The target was a carboxypeptidase family protein from Pedobacter, and the sequence used may represent a single domain of it. The binder was a nanobody (VHH) of 117 residues. All structures were computed, and every binding outcome is a prediction drawn from those modelled complexes rather than a measurement.

Target sequence: MKKLSIQFLAAVGLMAGLFAFQSAKDGAIQGTVVPAEGASVVMAISGRDTVRAEINTGAFMLSKVKPGTYTVWFKGIAPYKDTSVEAVAVVEGSTTDVGAVKLLQ

Starting nanobody: QVQLVESGGGLVQAGDSLRLSCAASGRNIDDYVMGWFRQAPGKERERVASIIWWIDKTDYADSVKGRFTISRDNAKRTLYLQMNTLKPEDTAVYYCAAQDGNEWSYWGQGTQVTVSS

Computed backbone of the complex, before any changes:
Amino acid sequence: MKKLSIQFLAAVGLMAGLFAFQSAKDGAIQGTVVPAEGASVVMAISGRDTVRAEINTGAFMLSKVKPGTYTVWFKGIAPYKDTSVEAVAVVEGSTTDVGAVKLLQ
Amino acid sequence: QVQLVESGGGLVQAGDSLRLSCAASGRNIDDYVMGWFRQAPGKERERVASIIWWIDKTDYADSVKGRFTISRDNAKRTLYLQMNTLKPEDTAVYYCAAQDGNEWSYWGQGTQVTVSS
């Protein structure tokens, strides 16, 4: 009786442990640029960690972003300048929406 | 797609300098994070240097700071690694790479650098 209880606890513990290890570790950043054609590339930077995406018809998604605080850079297409959004927080399992980023001339 | 071809490797003495080149073709490499990696026998590949031209941001591994300089020539679409004061521990295959998304997705074939004591 006691030996069987130990074996059941071990099996339950293993299944619970496997479930816990399936938690998402990365987040994402999304948004748009205004005007839609004003920037070609978006890049999130936190120290040595970088993530890049192309901007499609003014929309972008940066995926598989490690949790942390990022500066998000937009590479402007003339006459629009490069711009950035600072202090963008990325948390595990979430998508941070920076909204519509107004590009400047 | 981006294609990368390294050159400039060779056998040198400790204390010598060497410049590696990476010719890039395909899409505009200004839109990527570009980098140099190296892998010594029996070791994991490590990032040596990286650069983002349009943000004017470079990064170096601590083991090469002050000795190695990453740069590029926009007109030639070429990435460089200037390696000064070479040490035997710098012996490795050196790779040029470009990051797409969060992955270093484009790689050259590598060029061997051997530094004898």

The site lay mostly on the target's strands, which contributed V41, M43, I45, T50, V51, R52, E54, W73, F74 and K75. Loops added G47, R48, S63, K64 and D82. Residues are numbered sequentially along each chain, without an antibody numbering scheme. Each variant was built on the current lead, initially the starting nanobody, and compared with it.

## Variant 1: D31Y

Binder D31, in CDR1, rested against target V41, formed a salt bridge with K75 and hydrogen-bonded to R52 through its backbone. For the D31Y variant, predicted affinity fell sharply relative to the current lead, which was retained.

Tyrosine kept the backbone bond and lay against V41 and K75, but the salt bridge was gone. Contacts also rearranged around target R48 and T50, suggesting that the bulky ring disturbed how the nanobody sat.

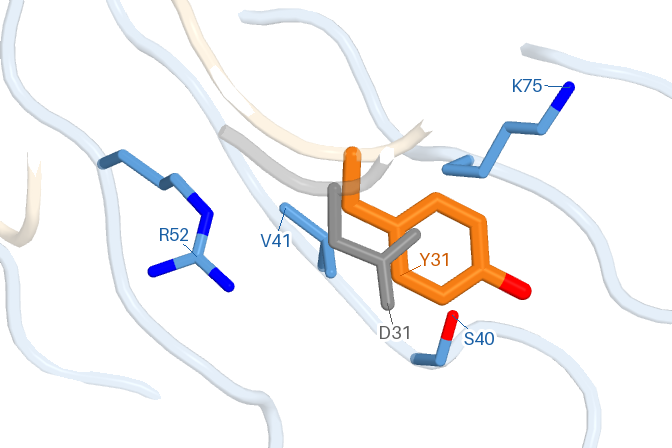
D31Y near target V41, R52 and K75, with the old side chain in gray, the new one in orange and target residues in blue. Each close-up shows one of several predicted models, with close polar atoms joined by dashes; a bond that most other predictions lack is treated as absent in the text.

## Variant 2: W54E

Binder W54, in CDR2, spread across target M43, W73, F74, K75 and D82. The takeaway for W54E was that predicted binding deteriorated, and the substitution was dropped.

Glutamate reached only W73 and placed its negative charge near D82. Lost surface coverage and charge repulsion probably both contributed.

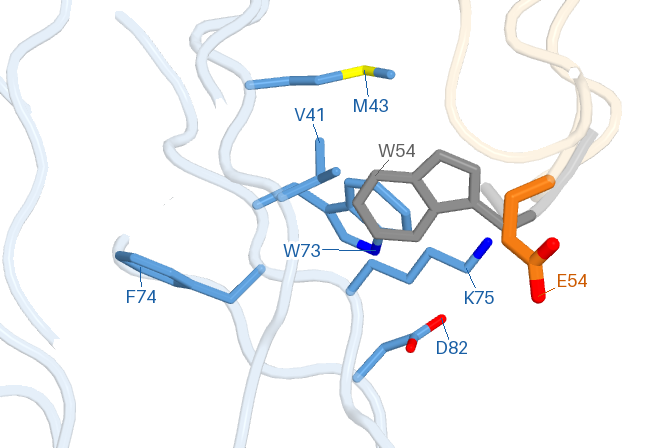
W54E with target M43, W73, F74, K75 and D82.

## Variant 3: W54V

The same tryptophan, lying across the target's W73 patch, was replaced with valine. Per the model, W54V probably impaired recognition severely, so tryptophan stayed.

Valine also touched only W73, while binder I52 shifted from target M43 to T50 and binder R47 lost its contacts with target R48. Because valine is uncharged, repulsion could not explain both results at this position. The broad indole ring itself seemed to matter.

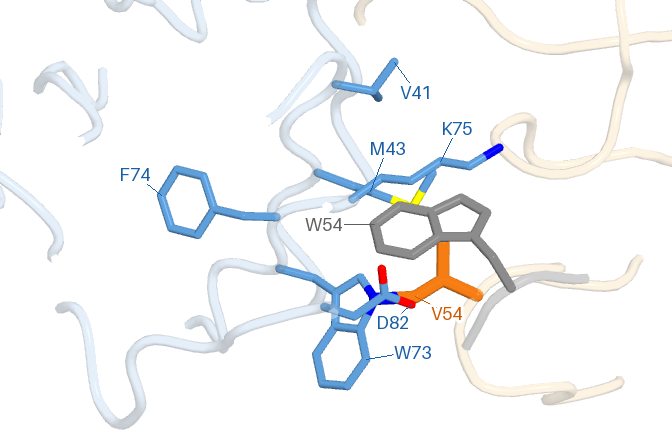
W54V with target M43, W73, F74, K75 and D82.

## Variant 4: I55T and G101K

Binder I55, in CDR2, leaned on target W73, and G101, in CDR3, made a backbone-to-backbone hydrogen bond with target R52. With I55T and G101K together, the predicted hold on the target was much looser, and neither was kept.

The complex could not be modelled reliably. Threonine offers W73 less nonpolar surface, and lysine would add bulk and positive charge beside R52. Either could have been responsible.

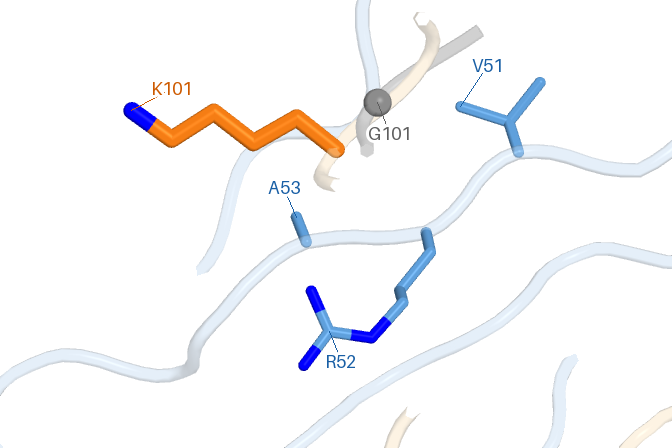
G101K beside target V51, R52 and A53.

## Variant 5: D31G

Binder D31, with its contacts to target V41, R52 and K75, was stripped of its side chain. For the D31G variant, predicted affinity rose, and it became the current lead.

Glycine kept only the backbone bond to R52. Binder D30 now touched K75, and binder W54 moved toward V41 and away from F74 and D82. The salt bridge at position 31 was apparently dispensable. Taken with D31Y, this suggested a tight spot that preferred a small residue.

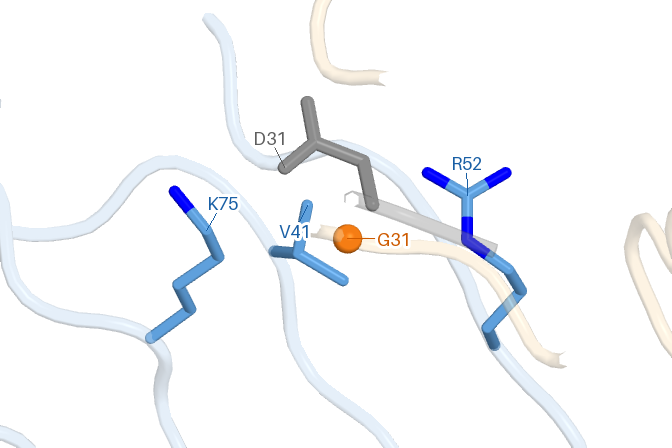
D31G near target V41, R52 and K75.

## Variant 6: N28T

Binder N28, in CDR1, only grazed target S40 and E54. The takeaway for N28T was that predicted binding deteriorated, so asparagine was retained.

Threonine made no lasting contact with the target. Binder W54 swung back from V41 to F74 and D82, and binder K57 touched target I45. These shifts did not clearly explain the loss, though a branched residue may have altered the shape of CDR1.

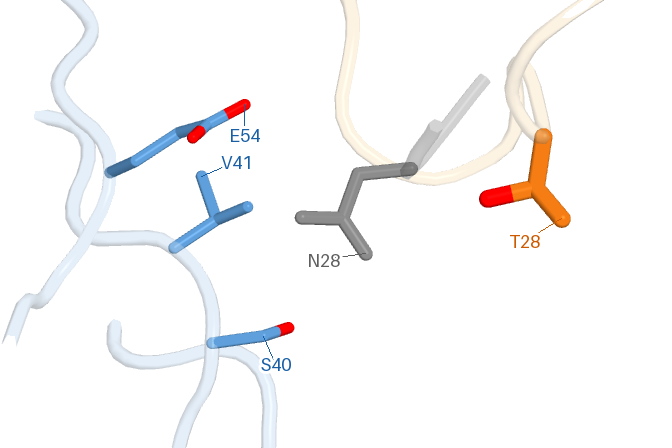
N28T near target S40, V41 and E54.

## Variant 7: N102S

Binder N102, in CDR3, lay against target V51 and hydrogen-bonded to the backbone of K64. Per the model, N102S probably left recognition intact, and the lead did not change.

Serine kept the V51 contact but lost the K64 bond, while binder N28 gained a hydrogen bond to target E54. The K64 bond was either worth little or offset by that gain.

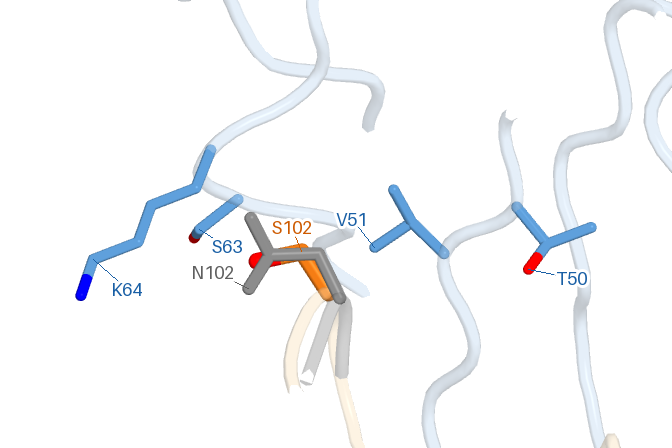
N102S among target T50, V51, S63 and K64.

## Variant 8: D100I

Binder D100, in CDR3, formed a salt bridge with target R52. Changing it to isoleucine made the predicted hold far looser, and D100I was discarded.

No dependable binding pose emerged. Isoleucine cannot pair with arginine's charge, so the salt bridge was probably an anchor, although a change in loop shape could also have contributed.

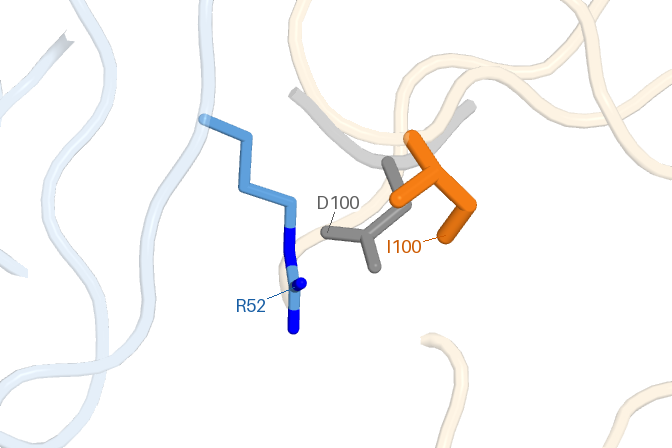
D100I beside target R52.

## Variant 9: N28L and D59P

Binder N28 brushed target S40 and E54, while D59, in CDR2, lay against target R48 in a salt bridge. For the N28L and D59P variant, predicted affinity fell steeply, and the lead was retained.

The nanobody's placement became uncertain. Proline lacks a backbone NH and could have distorted the strand around position 59, but position 28 had already proved sensitive, so the cause remained unresolved.

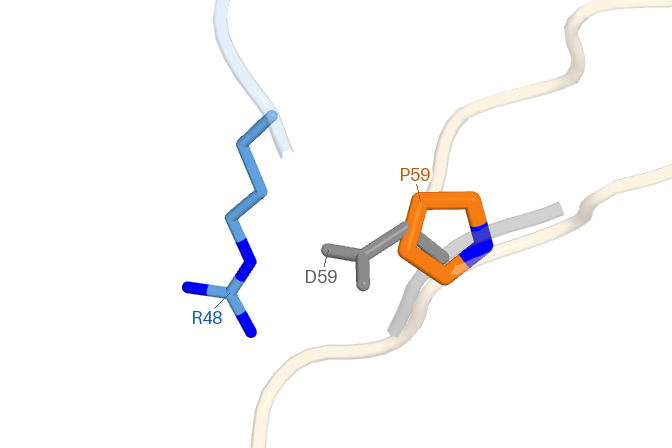
D59P near target R48, with the variant laid onto the earlier design's pose.

## Variant 10: N28K and I55A

Binder N28, at the margin near target S40 and E54, was changed together with I55, which touched target W73. The takeaway for N28K with I55A was that predicted binding deteriorated badly, and both were dropped.

The model gave no trustworthy arrangement. Alanine would cover less of W73, and lysine may have unsettled CDR1, but their effects could not be separated.

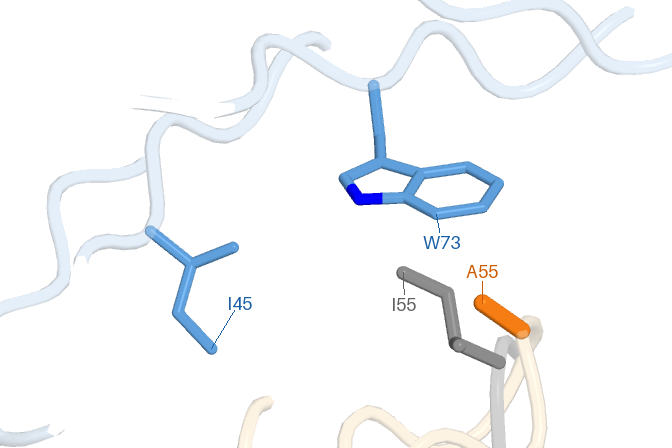
I55A near target I45 and W73.

## Variant 11: G31S and I55L

Binder G31 held target R52 through its backbone alone, and binder I55 rested on target W73. Per the model, G31S with I55L probably enhanced recognition, and the pair was carried forward as the current lead.

Serine kept the backbone bond, added a side-chain hydrogen bond to R52 and touched V41 and K75. Leucine maintained the W73 contact. Binder W54 traded V41 and M43 for F74 and D82, and binder D30 lost its contact with K75. A small hydroxyl-bearing residue plausibly suited the limited room at position 31, but neither substitution was tested alone.

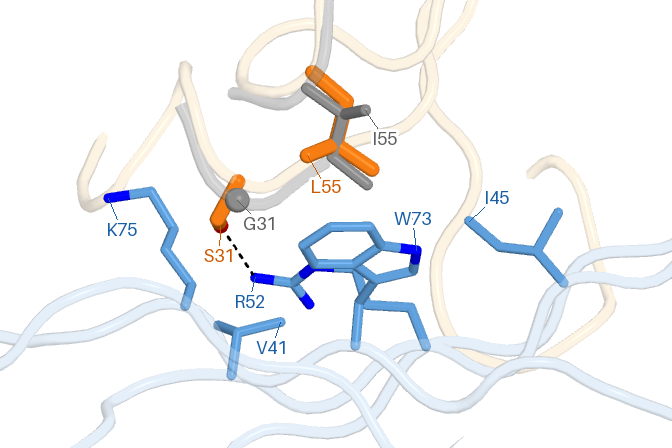
G31S and I55L with target V41, I45, R52, W73 and K75.

## Variant 12: R27Y and N102L

Binder R27, in CDR1, formed a salt bridge with target E54. Binder N102 touched target V51 and K64 and bonded to the K64 backbone. With R27Y and N102L, the predicted hold was looser, and the lead stood.

Tyrosine only skimmed E54, and leucine made marginal contact with T50, V51 and K64. The lost salt bridge was a plausible cause, given that position 102 had tolerated serine, but leucine could have carried its own cost.

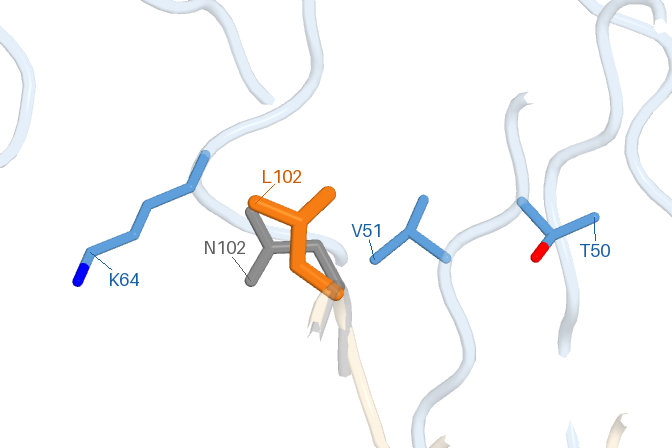
N102L near target T50, V51 and K64.

## Variant 13: Y32I and I52L

Binder Y32, in CDR1, lay against target R52, and binder I52, in CDR2, sat on target M43 and I45. For the Y32I and I52L variant, predicted affinity fell greatly, so neither was adopted.

The complex had no well-defined pose. Isoleucine lacks the aromatic face that suits an arginine, and leucine's different branching may have fitted M43 and I45 poorly. Either or both could have mattered.

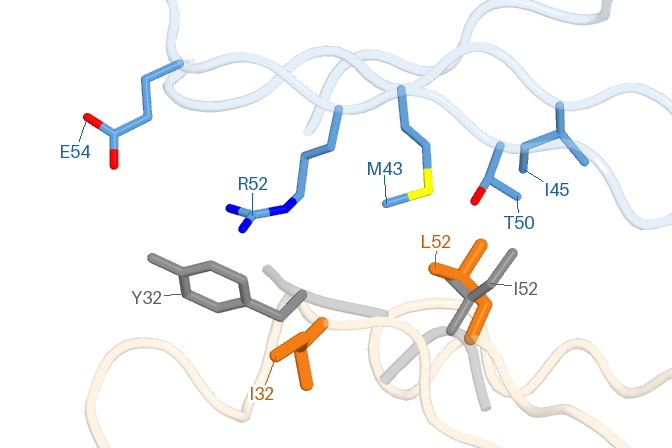
I52L and Y32I with target M43, I45, T50, R52 and E54.

## Variant 14: N102S

Serine was tried again at binder N102, which in this lead touched target V51 and K64 and bonded to the K64 backbone. The takeaway for N102S was that predicted binding held steady, and it was not adopted.

Serine retained only V51. No compensating contact appeared this time, strengthening the inference that K64 contributed little.

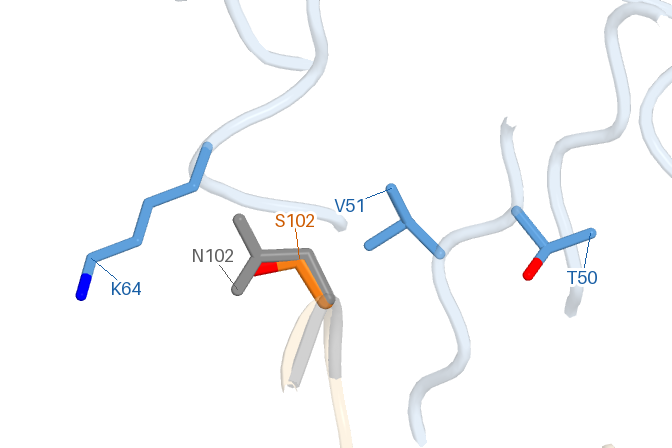
N102S near target T50, V51 and K64.

## Variant 15: D59A

Binder D59, the salt-bridge partner of target R48, was trimmed to alanine. Per the model, D59A probably left recognition intact, and the lead kept its aspartate.

Alanine had no persistent target contact, so this bridge seemed expendable, perhaps because it was exposed to solvent. Loss of the charge alone was therefore unlikely to explain variant 9.

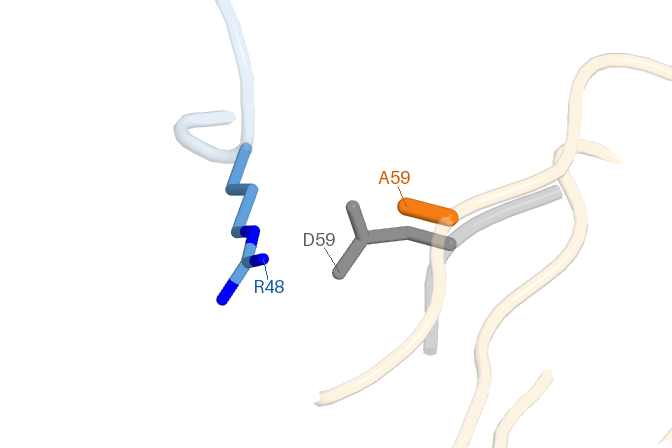
D59A beside target R48.

## Variant 16: Q99S

Binder Q99, in CDR3, hydrogen-bonded to target T50. Shortening it to serine loosened the predicted hold, and Q99S was set aside.

Serine no longer bonded to T50 and only brushed R52. Binder D100 and G101 lost their bonds to target R52, and binder R27 lost its bridge to E54. Glutamine may have helped position CDR3, and with it the wider interface.

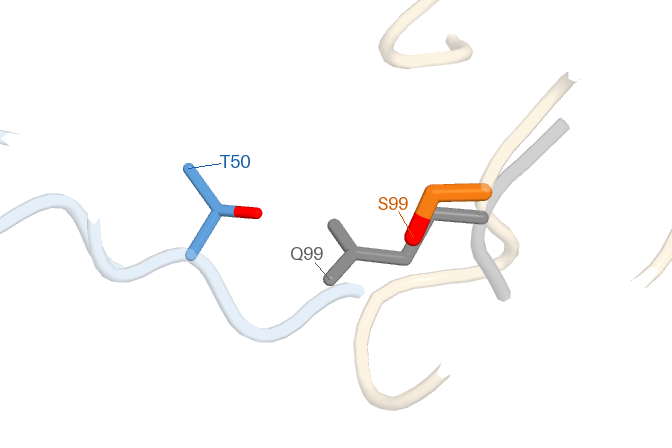
Q99S beside target T50.

## Variant 17: V33E

Binder V33, in CDR1, made nonpolar contact with target M43 and T50. For the V33E variant, predicted affinity rose, and it became the current lead.

Glutamate gave up that packing and hydrogen-bonded to T50, displacing, it seemed, the side-chain bond from binder Q99. Binder R47, in the framework, regained a bond to the backbone of target R48, while binder N102 lost its bond to K64. The T50 hydroxyl probably favored a polar partner. Negative charge may also have suited a strand flanked by arginines, although E33 formed no salt bridge.

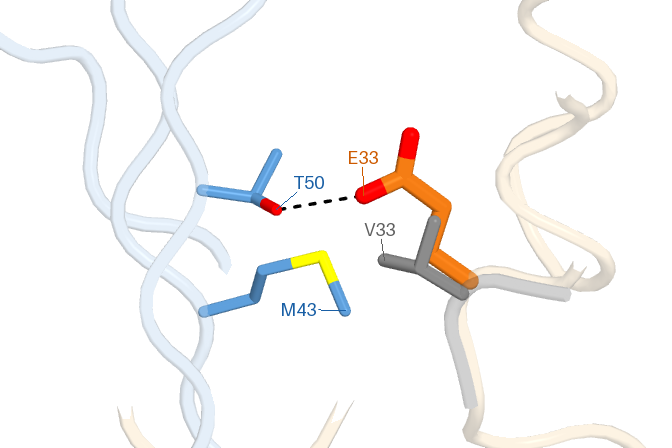
V33E near target M43 and T50.

## Variant 18: N102D

Binder N102 now touched target V51 and K64 without a hydrogen bond. The takeaway for N102D was that predicted binding held steady, leaving the lead unchanged.

Aspartate kept the same contacts and formed no salt bridge with K64. This position seemed indifferent among the small polar residues tried.

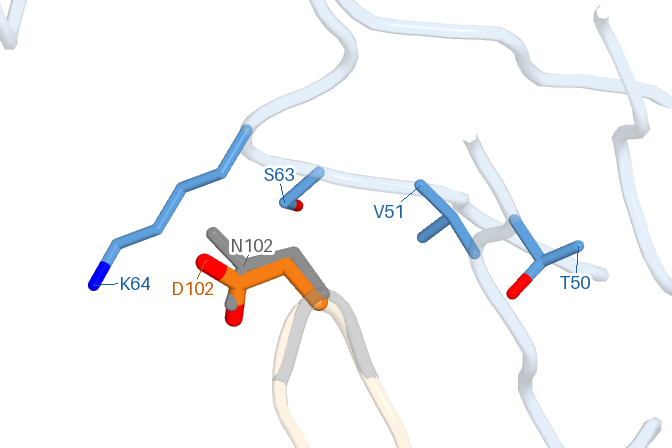
N102D among target T50, V51, S63 and K64.

## Variant 19: I52M and D59T

Binder I52 sat on target M43 and I45, and binder D59 paired with target R48. Per the model, I52M with D59T probably impaired recognition severely, and both were dropped.

Methionine still touched M43 and I45, threonine lost hold of R48, and binder N102 regained its K64 backbone bond. These contacts did not explain so large a drop. Since D59A had been tolerated, suspicion fell on the flexible methionine, but a threonine-specific penalty could not be excluded.

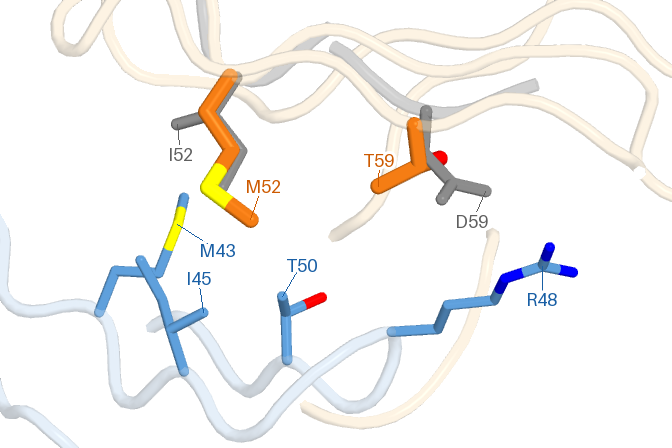
I52M and D59T with target M43, I45, R48 and T50.

## The final design

The best design was variant 17, which differed from the start by D31S, V33E and I55L. It was predicted to bind far better than the starting nanobody, and its interface was modelled with confidence.

Final nanobody: QVQLVESGGGLVQAGDSLRLSCAASGRNIDSYEMGWFRQAPGKERERVASIIWWLDKTDYADSVKGRFTISRDNAKRTLYLQMNTLKPEDTAVYYCAAQDGNEWSYWGQGTQVTVSS

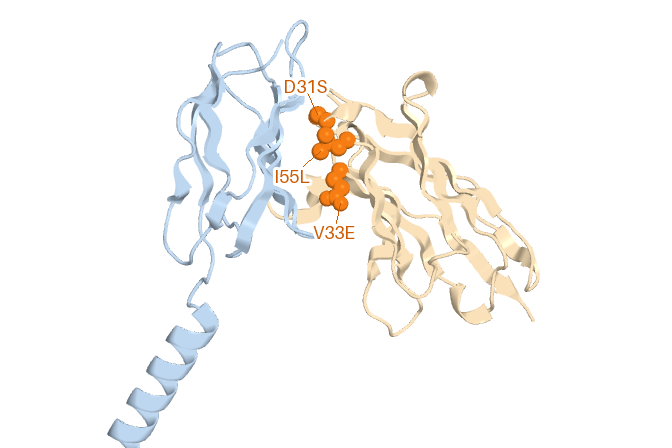
The final complex, with the target in pale blue, the binder in pale orange and side chains that differ from the start as orange spheres.

## What this target wants

The predictions favored a binder organized around the target's T50 to R52 strand. Target R52 was met by an acid at binder position 100, the backbone of G101, the ring of Y32 and a small residue at 31, serine in the final design. Target T50 suited polar partners, with glutamate at 33 and glutamine at 99.

On the target's nonpolar surface, the predictions favored tryptophan at binder position 54, covering W73 and its neighbors. They also supported leucine or isoleucine at 55 against W73, isoleucine at 52 against M43 and I45, and arginine at 27 opposite E54, though these positions, like 32 and 101, were changed only in pairs. Asparagine at 28 was worth keeping despite its scant contact.

The models argued against a bulky ring at 31, a smaller or acidic residue at 54, a nonpolar replacement at 100 and a shortened side chain at 99. Position 59 tolerated alanine, and 102 tolerated serine or aspartate. Salt bridges were not equal: those from positions 31 and 59 could be given up without a predicted cost, whereas the one from D100 to target R52 appeared central.